# Design review: a minibinder against archease

Target, archease from a Deltaproteobacteria bacterium: MDRVHGGVGFEMVEHTGDLAARLRAPDLAGLIEVGIQALRALLFEGTPPPGARAGRGKAHVNAVDREDLLVQSLAEALHLMQEQALFPCEIRVALTGEREAQLTLTGVRADGHELRQVEEIKAVTYHAVEIQEHDGELETLIVFDV

Starting binder, 64 residues: MIIIDYDGLEIFYNRRQPYIPVRRGEFRMYYNPKKKEARIKNAKEITPEEIERIIELLEELARQ

The site on the target runs from Asn62, Ala63 and Val64, past Asp65, onto a helix bearing Asp68, Gln72, Glu76 and His79. Beside it lies the target loop from Thr125 to Val129, with Arg99 and Asp145 at the margins. The binder meets this largely acidic surface with its strands and their connecting loops.

None of these binders has been made or assayed, so every structure and outcome is a prediction. Each trial mutates the best design so far, called the template.

## The binder's strands and neighboring loops

Trial 1. With lysine in place of Pro21 and glutamate in place of Arg39, the predicted complex seems far more loosely bound. In the template, Pro21 rests on target Val64 and Asp68, while Arg39 hydrogen-bonds to the target loop's backbone and pairs with target Glu130. The variant cannot be placed reliably, so neither mutation can be singled out.

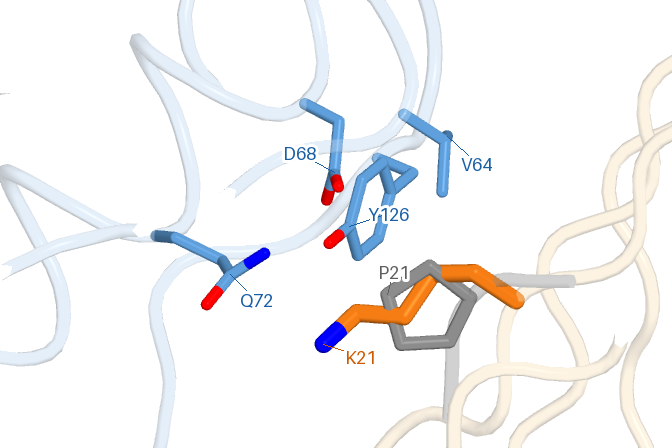
Lysine in place of Pro21 near target Val64, Asp68 and Gln72, with the old side chain gray, the new one orange and target residues blue. These views use one predicted model apiece and draw its polar contacts as dashes; the text counts only contacts that most of the models share.

Trial 2. The variant with tyrosine in place of Met1 and phenylalanine in place of Tyr19 is expected to bind worse. Both are loop positions: Met1 touches target Asn62, and Tyr19 lies against target Thr125 and Tyr126. Again the model is too uncertain to show new contacts.

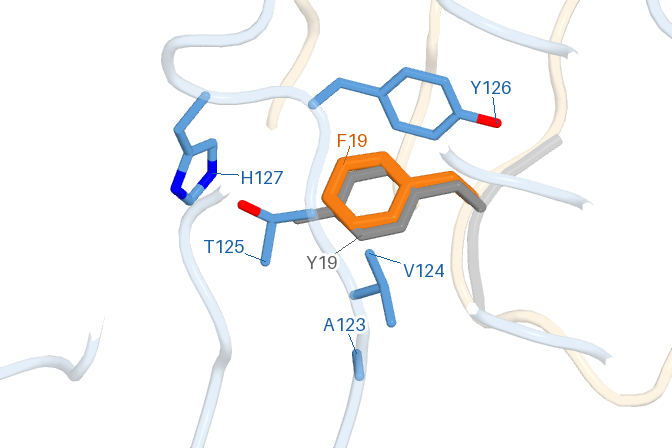
Phenylalanine in place of Tyr19, beside target Thr125 and Tyr126.

Trial 3. According to the prediction, the variant with tyrosine in place of Arg16 and serine in place of Pro21 binds better than the template. Tyr16 gives up a salt bridge to target Glu76 but lies against that residue and target His79. Ser21, on strand 3, still touches target Val64 and adds hydrogen bonds to target Asp68, Gln72 and Tyr126. A small hydroxyl plausibly suits this polar cluster, though either mutation could supply the gain. Both are carried forward.

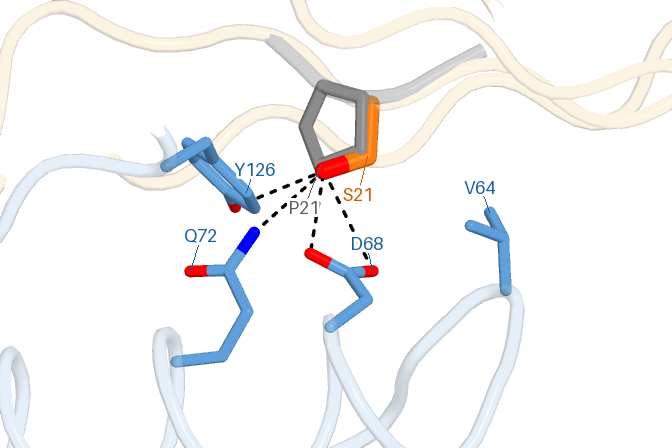
Serine in place of Pro21, among target Val64, Asp68, Gln72 and Tyr126.

Trial 4. With tyrosine in place of Arg28 and proline in place of Tyr30, the modelled complex seems about as tightly bound. These strand 4 positions lose a salt bridge and a hydrogen bond to target Asp65, while Tyr28 bonds to target Asp68. The binder shifts and finds contacts elsewhere, which may compensate. The template is unchanged.

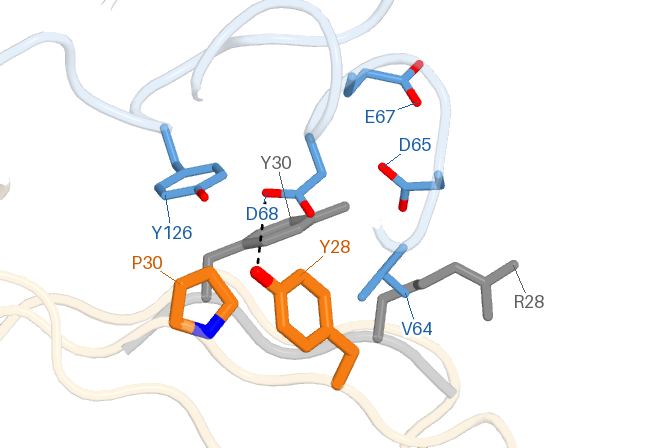
Tyrosine in place of Arg28 and proline in place of Tyr30, near target Asp65, Asp68 and Tyr126.

## Around target Asn62 and Val64

Trial 5. The variant with glutamine in place of Met1 is predicted to bind better. Methionine touches target Asn62 and Gln72, whereas glutamine has no stable partner here. The benefit may be indirect, as Asn14 gains a hydrogen bond to target Tyr126 and Arg15 a salt bridge to target Glu76. Gln1 joins the template.

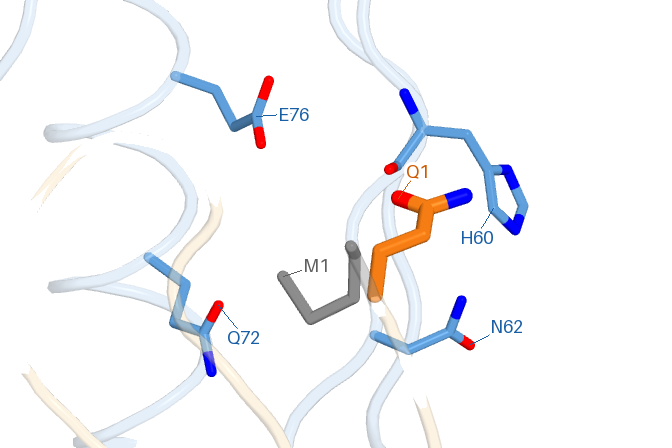
Glutamine in place of Met1, near target Asn62 and Gln72.

Trial 6. By the prediction, the variant with phenylalanine in place of Arg23 and arginine in place of Lys41 binds far worse than the template. Position 41 keeps its salt bridge to target Glu67. Phe23 still leans on target Val64 but cannot make arginine's hydrogen bond to that residue's backbone, which may contribute to the loss.

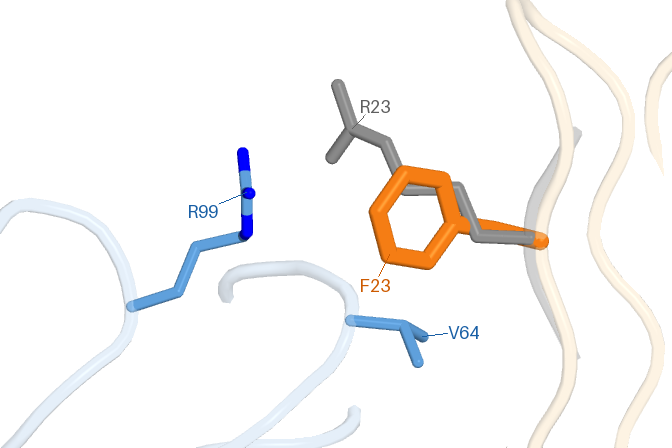
Phenylalanine in place of Arg23, beside target Val64 and Arg99.

Trial 7. With isoleucine in place of Phe12 and proline in place of Arg15, the computed complex seems more tightly bound. Ile12, on strand 2, covers target Asn62, Ala63 and Val64 as the ring did, and Pro15 drops the salt bridge to target Glu76. Gln1 now hydrogen-bonds to target Gln72 and the backbone of target Asn62. A strand-favoring side chain or a stiffer loop might seat the binder better. Both mutations are kept.

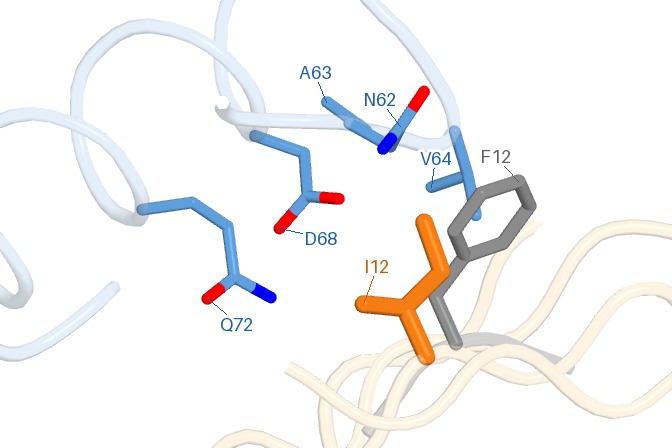
Isoleucine in place of Phe12, beside target Asn62, Ala63 and Val64.

## Strand 3 and its surroundings

Trial 8. The variant with glutamine in place of Ser21 and lysine in place of Glu37 is expected to bind far worse. Gln21 hydrogen-bonds to target Asp68 and Tyr126 but loses serine's contacts with target Val64 and Gln72, perhaps because it is too long. Glu37 only grazes target His127, and Lys37 has no lasting contact, though the charge reversal could also matter.

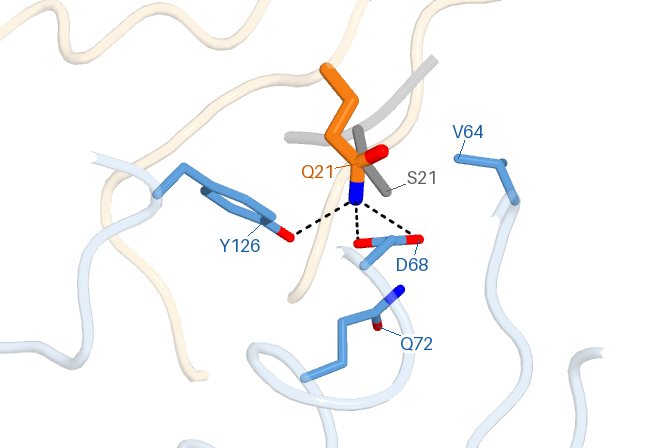
Glutamine in place of Ser21, among target Val64, Asp68, Gln72 and Tyr126.

Trial 9. According to the prediction, the variant with phenylalanine in place of Tyr19 and glutamate in place of Arg23 binds worse than the template. Phe19 preserves the packing against target Thr125 and Tyr126. Glu23 turns a like-charge approach to target Arg99 into a salt bridge, but Glu10 loses its own bridge to that arginine, so the new pair may merely replace an old one.

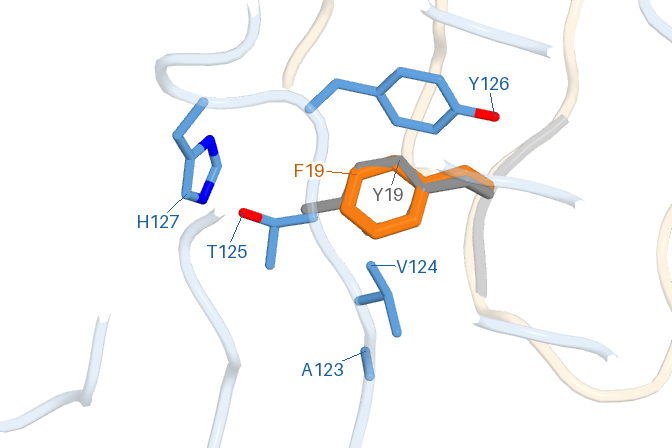
Phenylalanine in place of Tyr19, alongside target Ala123 through His127.

Trial 10. With glutamine in place of Tyr16, tryptophan in place of Arg23, histidine in place of Lys35 and serine in place of Glu37, the predicted complex seems much looser. Gln16 retains only a brush with target His79, His35 loses the salt bridge to target Asp145, and Ser37 has no stable partner. Trp23 still meets target Val64 and Arg99, but Glu10's bridge disappears. The cost cannot be assigned to one mutation.

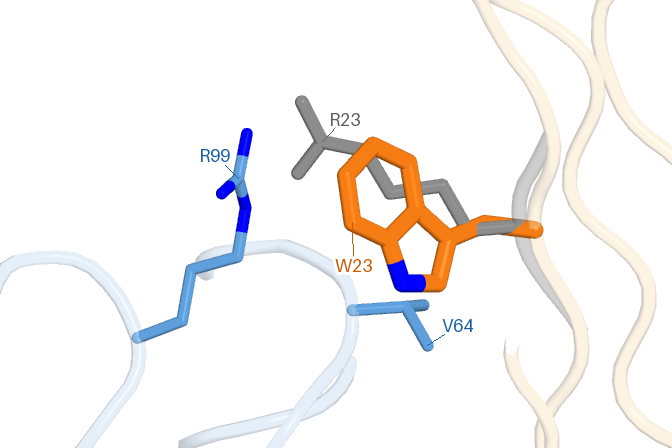
Tryptophan in place of Arg23, beside target Val64 and Arg99.

Trial 11. The variant with isoleucine in place of Ser21 is predicted to bind worse. Isoleucine presses against target Val64, Asp68 and Tyr126 but forfeits the hydrogen bonds to target Asp68 and Gln72. This lone mutation suggests that hydrophobic bulk is a poor substitute for a hydroxyl among these polar groups.

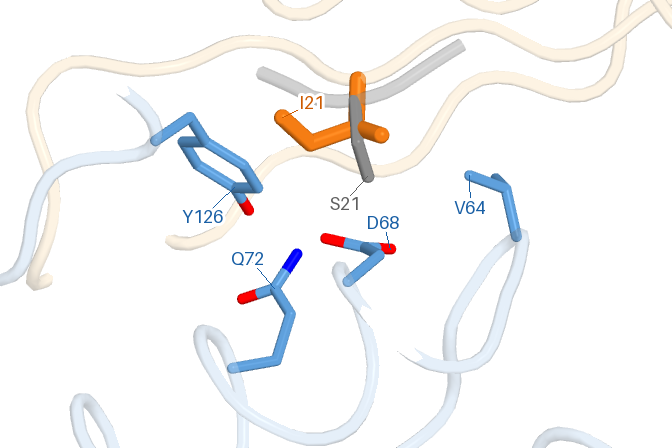
Isoleucine in place of Ser21, among target Val64, Asp68, Gln72 and Tyr126.

## Strand 2 and the loop facing the target helix

Trial 12. In the prediction, the variant with tyrosine in place of Asn14 and leucine in place of Arg39 binds worse than the template. Tyr14 trades hydrogen bonds to target Gln72 and Glu76 for packing, and bonds to the backbone of target Asn62 as Gln1 lets go of it. Leu39 touches target Tyr126 but cannot reproduce arginine's bonds to the loop backbone. Either polar loss could be responsible.

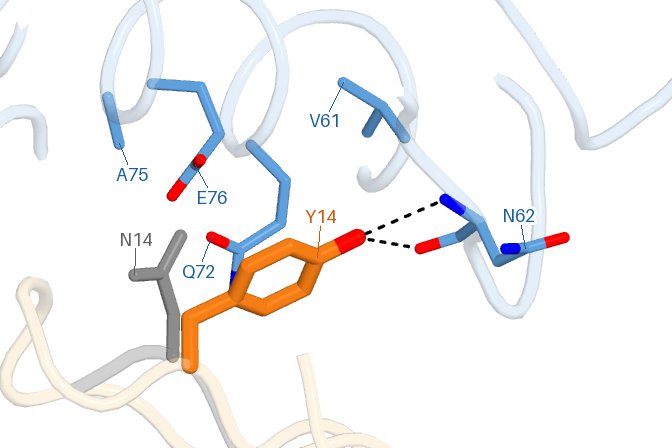
Tyrosine in place of Asn14, near target Asn62, Gln72 and Glu76.

Trial 13. With methionine in place of Gln1, phenylalanine in place of Ile12, arginine in place of Tyr16 and alanine in place of Ser21, the modelled complex seems far more loosely bound. Phe12 has the same partners as isoleucine, and Arg16 recovers its salt bridge to target Glu76. Positions 1 and 21 lose their hydrogen bonds, a plausible cause that this trial does not isolate.

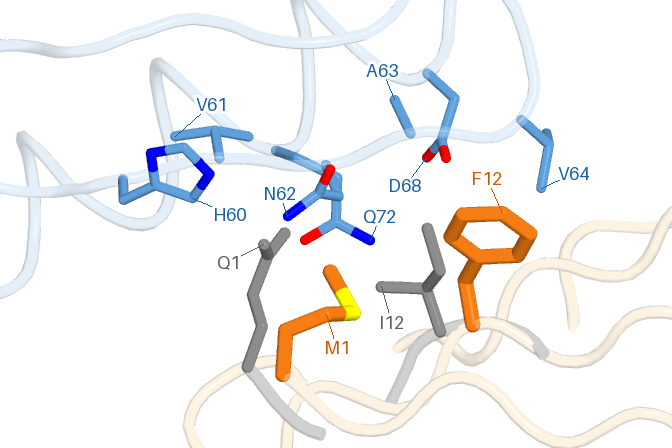
Phenylalanine in place of Ile12 and methionine in place of Gln1, near target Asn62, Val64 and Gln72.

Trial 14. The variant with isoleucine in place of Glu10 is expected to bind about equally well. The salt bridge to target Arg99 gives way to a glancing contact with target Val64, suggesting that this bridge is dispensable. The template keeps Glu10.

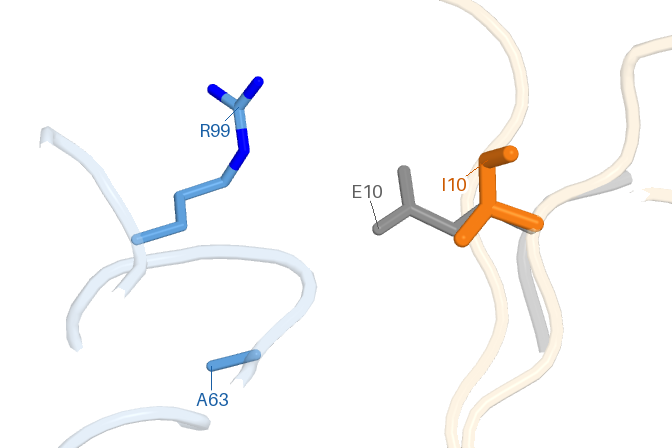
Isoleucine in place of Glu10, near target Ala63 and Arg99.

## Along the target's Tyr126 loop

Trial 15. According to the prediction, the variant with serine in place of Gln17, lysine in place of Arg39, valine in place of Lys41 and isoleucine in place of Leu61 binds better than the template. Lys39, on strand 5, keeps the backbone bonds to target Tyr126 and Val129 and also lies against that tyrosine, to which Ser21 regains a hydrogen bond. Ser17 loses glutamine's hold on target Val124, Val41 loses a faint contact with target Glu67, and helix position 61 stays off the interface. The contacts do not settle which mutation helps, and all four are carried forward.

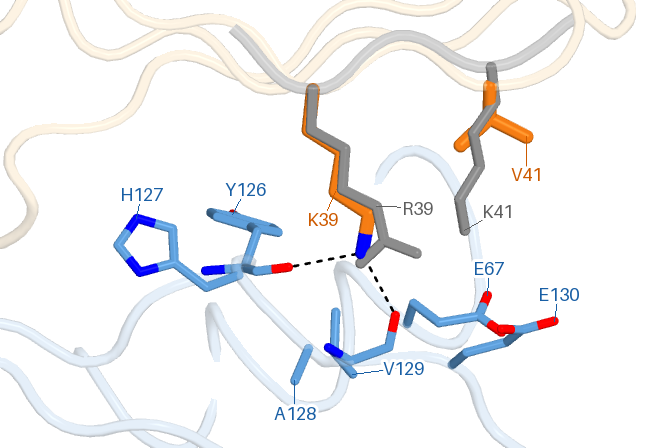
Lysine in place of Arg39 and valine in place of Lys41, near target Glu67, Tyr126 and Val129.

Trial 16. With arginine in place of both Glu10 and Tyr30, the computed complex seems far more loosely bound. Arg10 loses the bridge to target Arg99. Arg30 pairs with target Asp65 but lacks the ring's packing against target Asp68, while Lys35 parts from target Asp145 and Lys39 from target Tyr126. Added positive charge apparently need not help, even on an acidic surface.

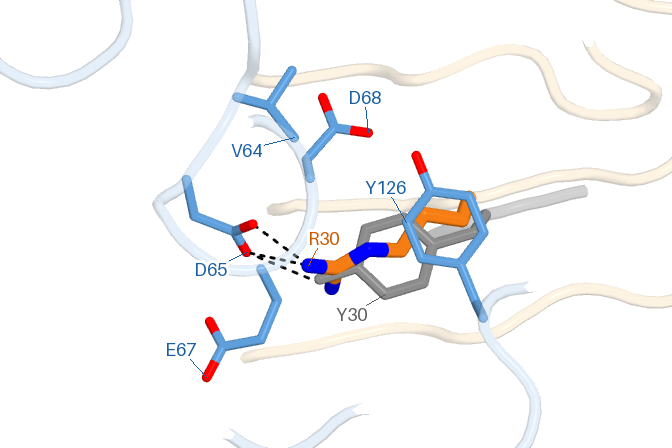
Arginine in place of Tyr30, near target Asp65, Asp68 and Tyr126.

Trial 17. The variant with glutamine in place of Glu10 and isoleucine in place of Tyr19 is predicted to bind worse. Gln10 gives up the bridge to target Arg99. Ile19 stays on target Tyr126 but leaves target Thr125 for target Val71 and Gln72, and Ser21 loses its bonds to target Gln72 and Tyr126. Since trial 14 tolerates losing the bridge, position 19 is the likelier cause.

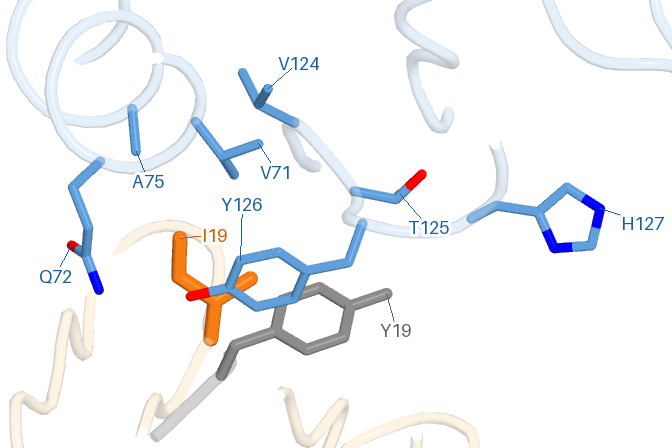
Isoleucine in place of Tyr19, near target Val71, Gln72, Thr125 and Tyr126.

## The edges of the interface

Trial 18. By the prediction, the variant with leucine in place of Ile3 binds much like the template. Both side chains reach from strand 1 to target Asn62, and their similar size and chemistry probably make them interchangeable. Ile3 stays.

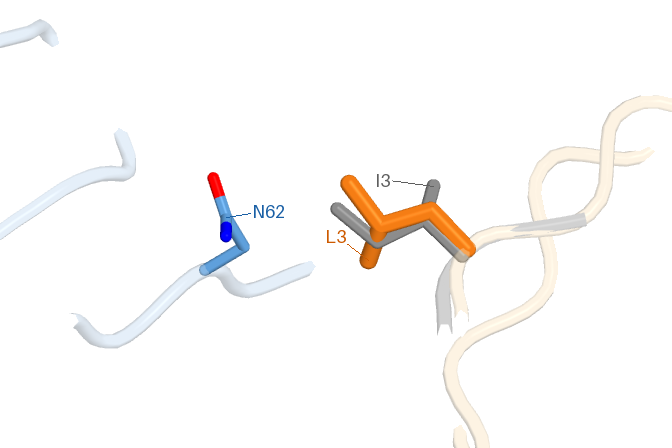
Leucine in place of Ile3, beside target Asn62.

Trial 19. With asparagine in place of both Tyr16 and Arg28, the predicted complex seems more loosely bound. Asn16 hydrogen-bonds to target Glu76 and His79 but no longer packs against the glutamate. Asn28 reduces the salt bridge with target Asp65 to a hydrogen bond. The new bonds seem not to repay the lost ring surface or charge pairing.

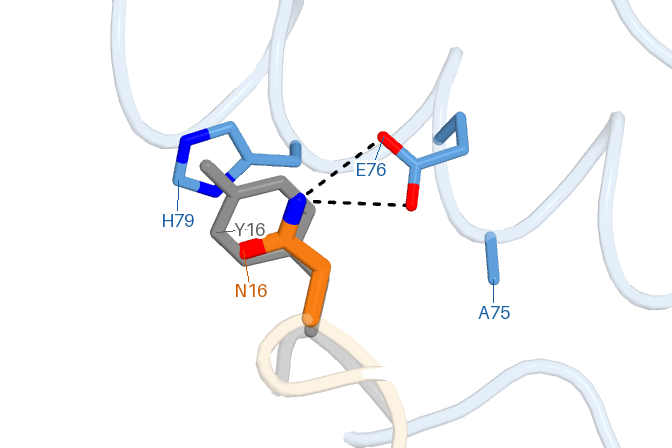
Asparagine in place of Tyr16, near target Glu76 and His79.

## The interface as a whole

The best design comes from trial 15 and is predicted to bind far better than the start. It carries Gln1, Ile12, Pro15, Tyr16, Ser17, Ser21, Lys39, Val41 and Ile61.

Final binder: QIIIDYDGLEIIYNPYSPYISVRRGEFRMYYNPKKKEAKIVNAKEITPEEIERIIELLEEIARQ

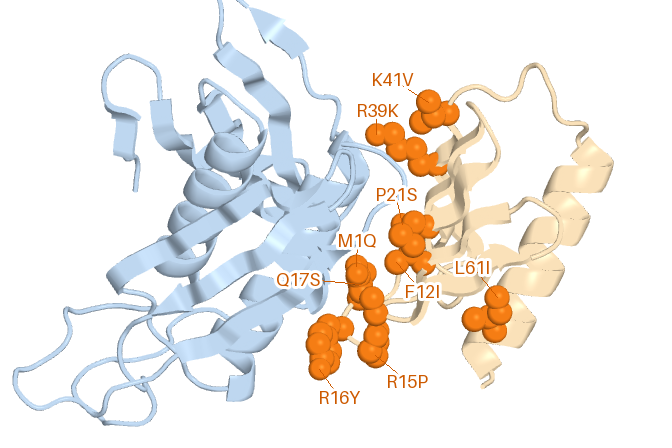
The final complex, with the target pale blue, the binder pale orange and side chains that differ from the start as orange spheres.

The predictions favor a small hydroxyl at binder position 21, facing target Asp68, Gln72 and Tyr126, supported by hydrogen-bonding amides at positions 1 and 14. Around this polar center they favor a branched hydrophobic residue at 12, over target Asn62 to Val64, and tyrosines at 16, 19 and 30. Basic side chains appear useful where they have specific partners: 23 at the backbone of target Val64, 28 at target Asp65, 35 at target Asp145, and 39 at the backbone of the target loop. Positions 3 and 10 each tolerate an aliphatic substitution.

The predictions disfavor replacing Ser21 with anything larger or nonpolar. Designs with aromatics or glutamate at 23, leucine or glutamate at 39, amides at 16, or arginine at 30 also fare worse. Only the preferences at 1 and 21 and the tolerance at 3 and 10 rest on single mutations; the rest are inferred from contacts and combined changes.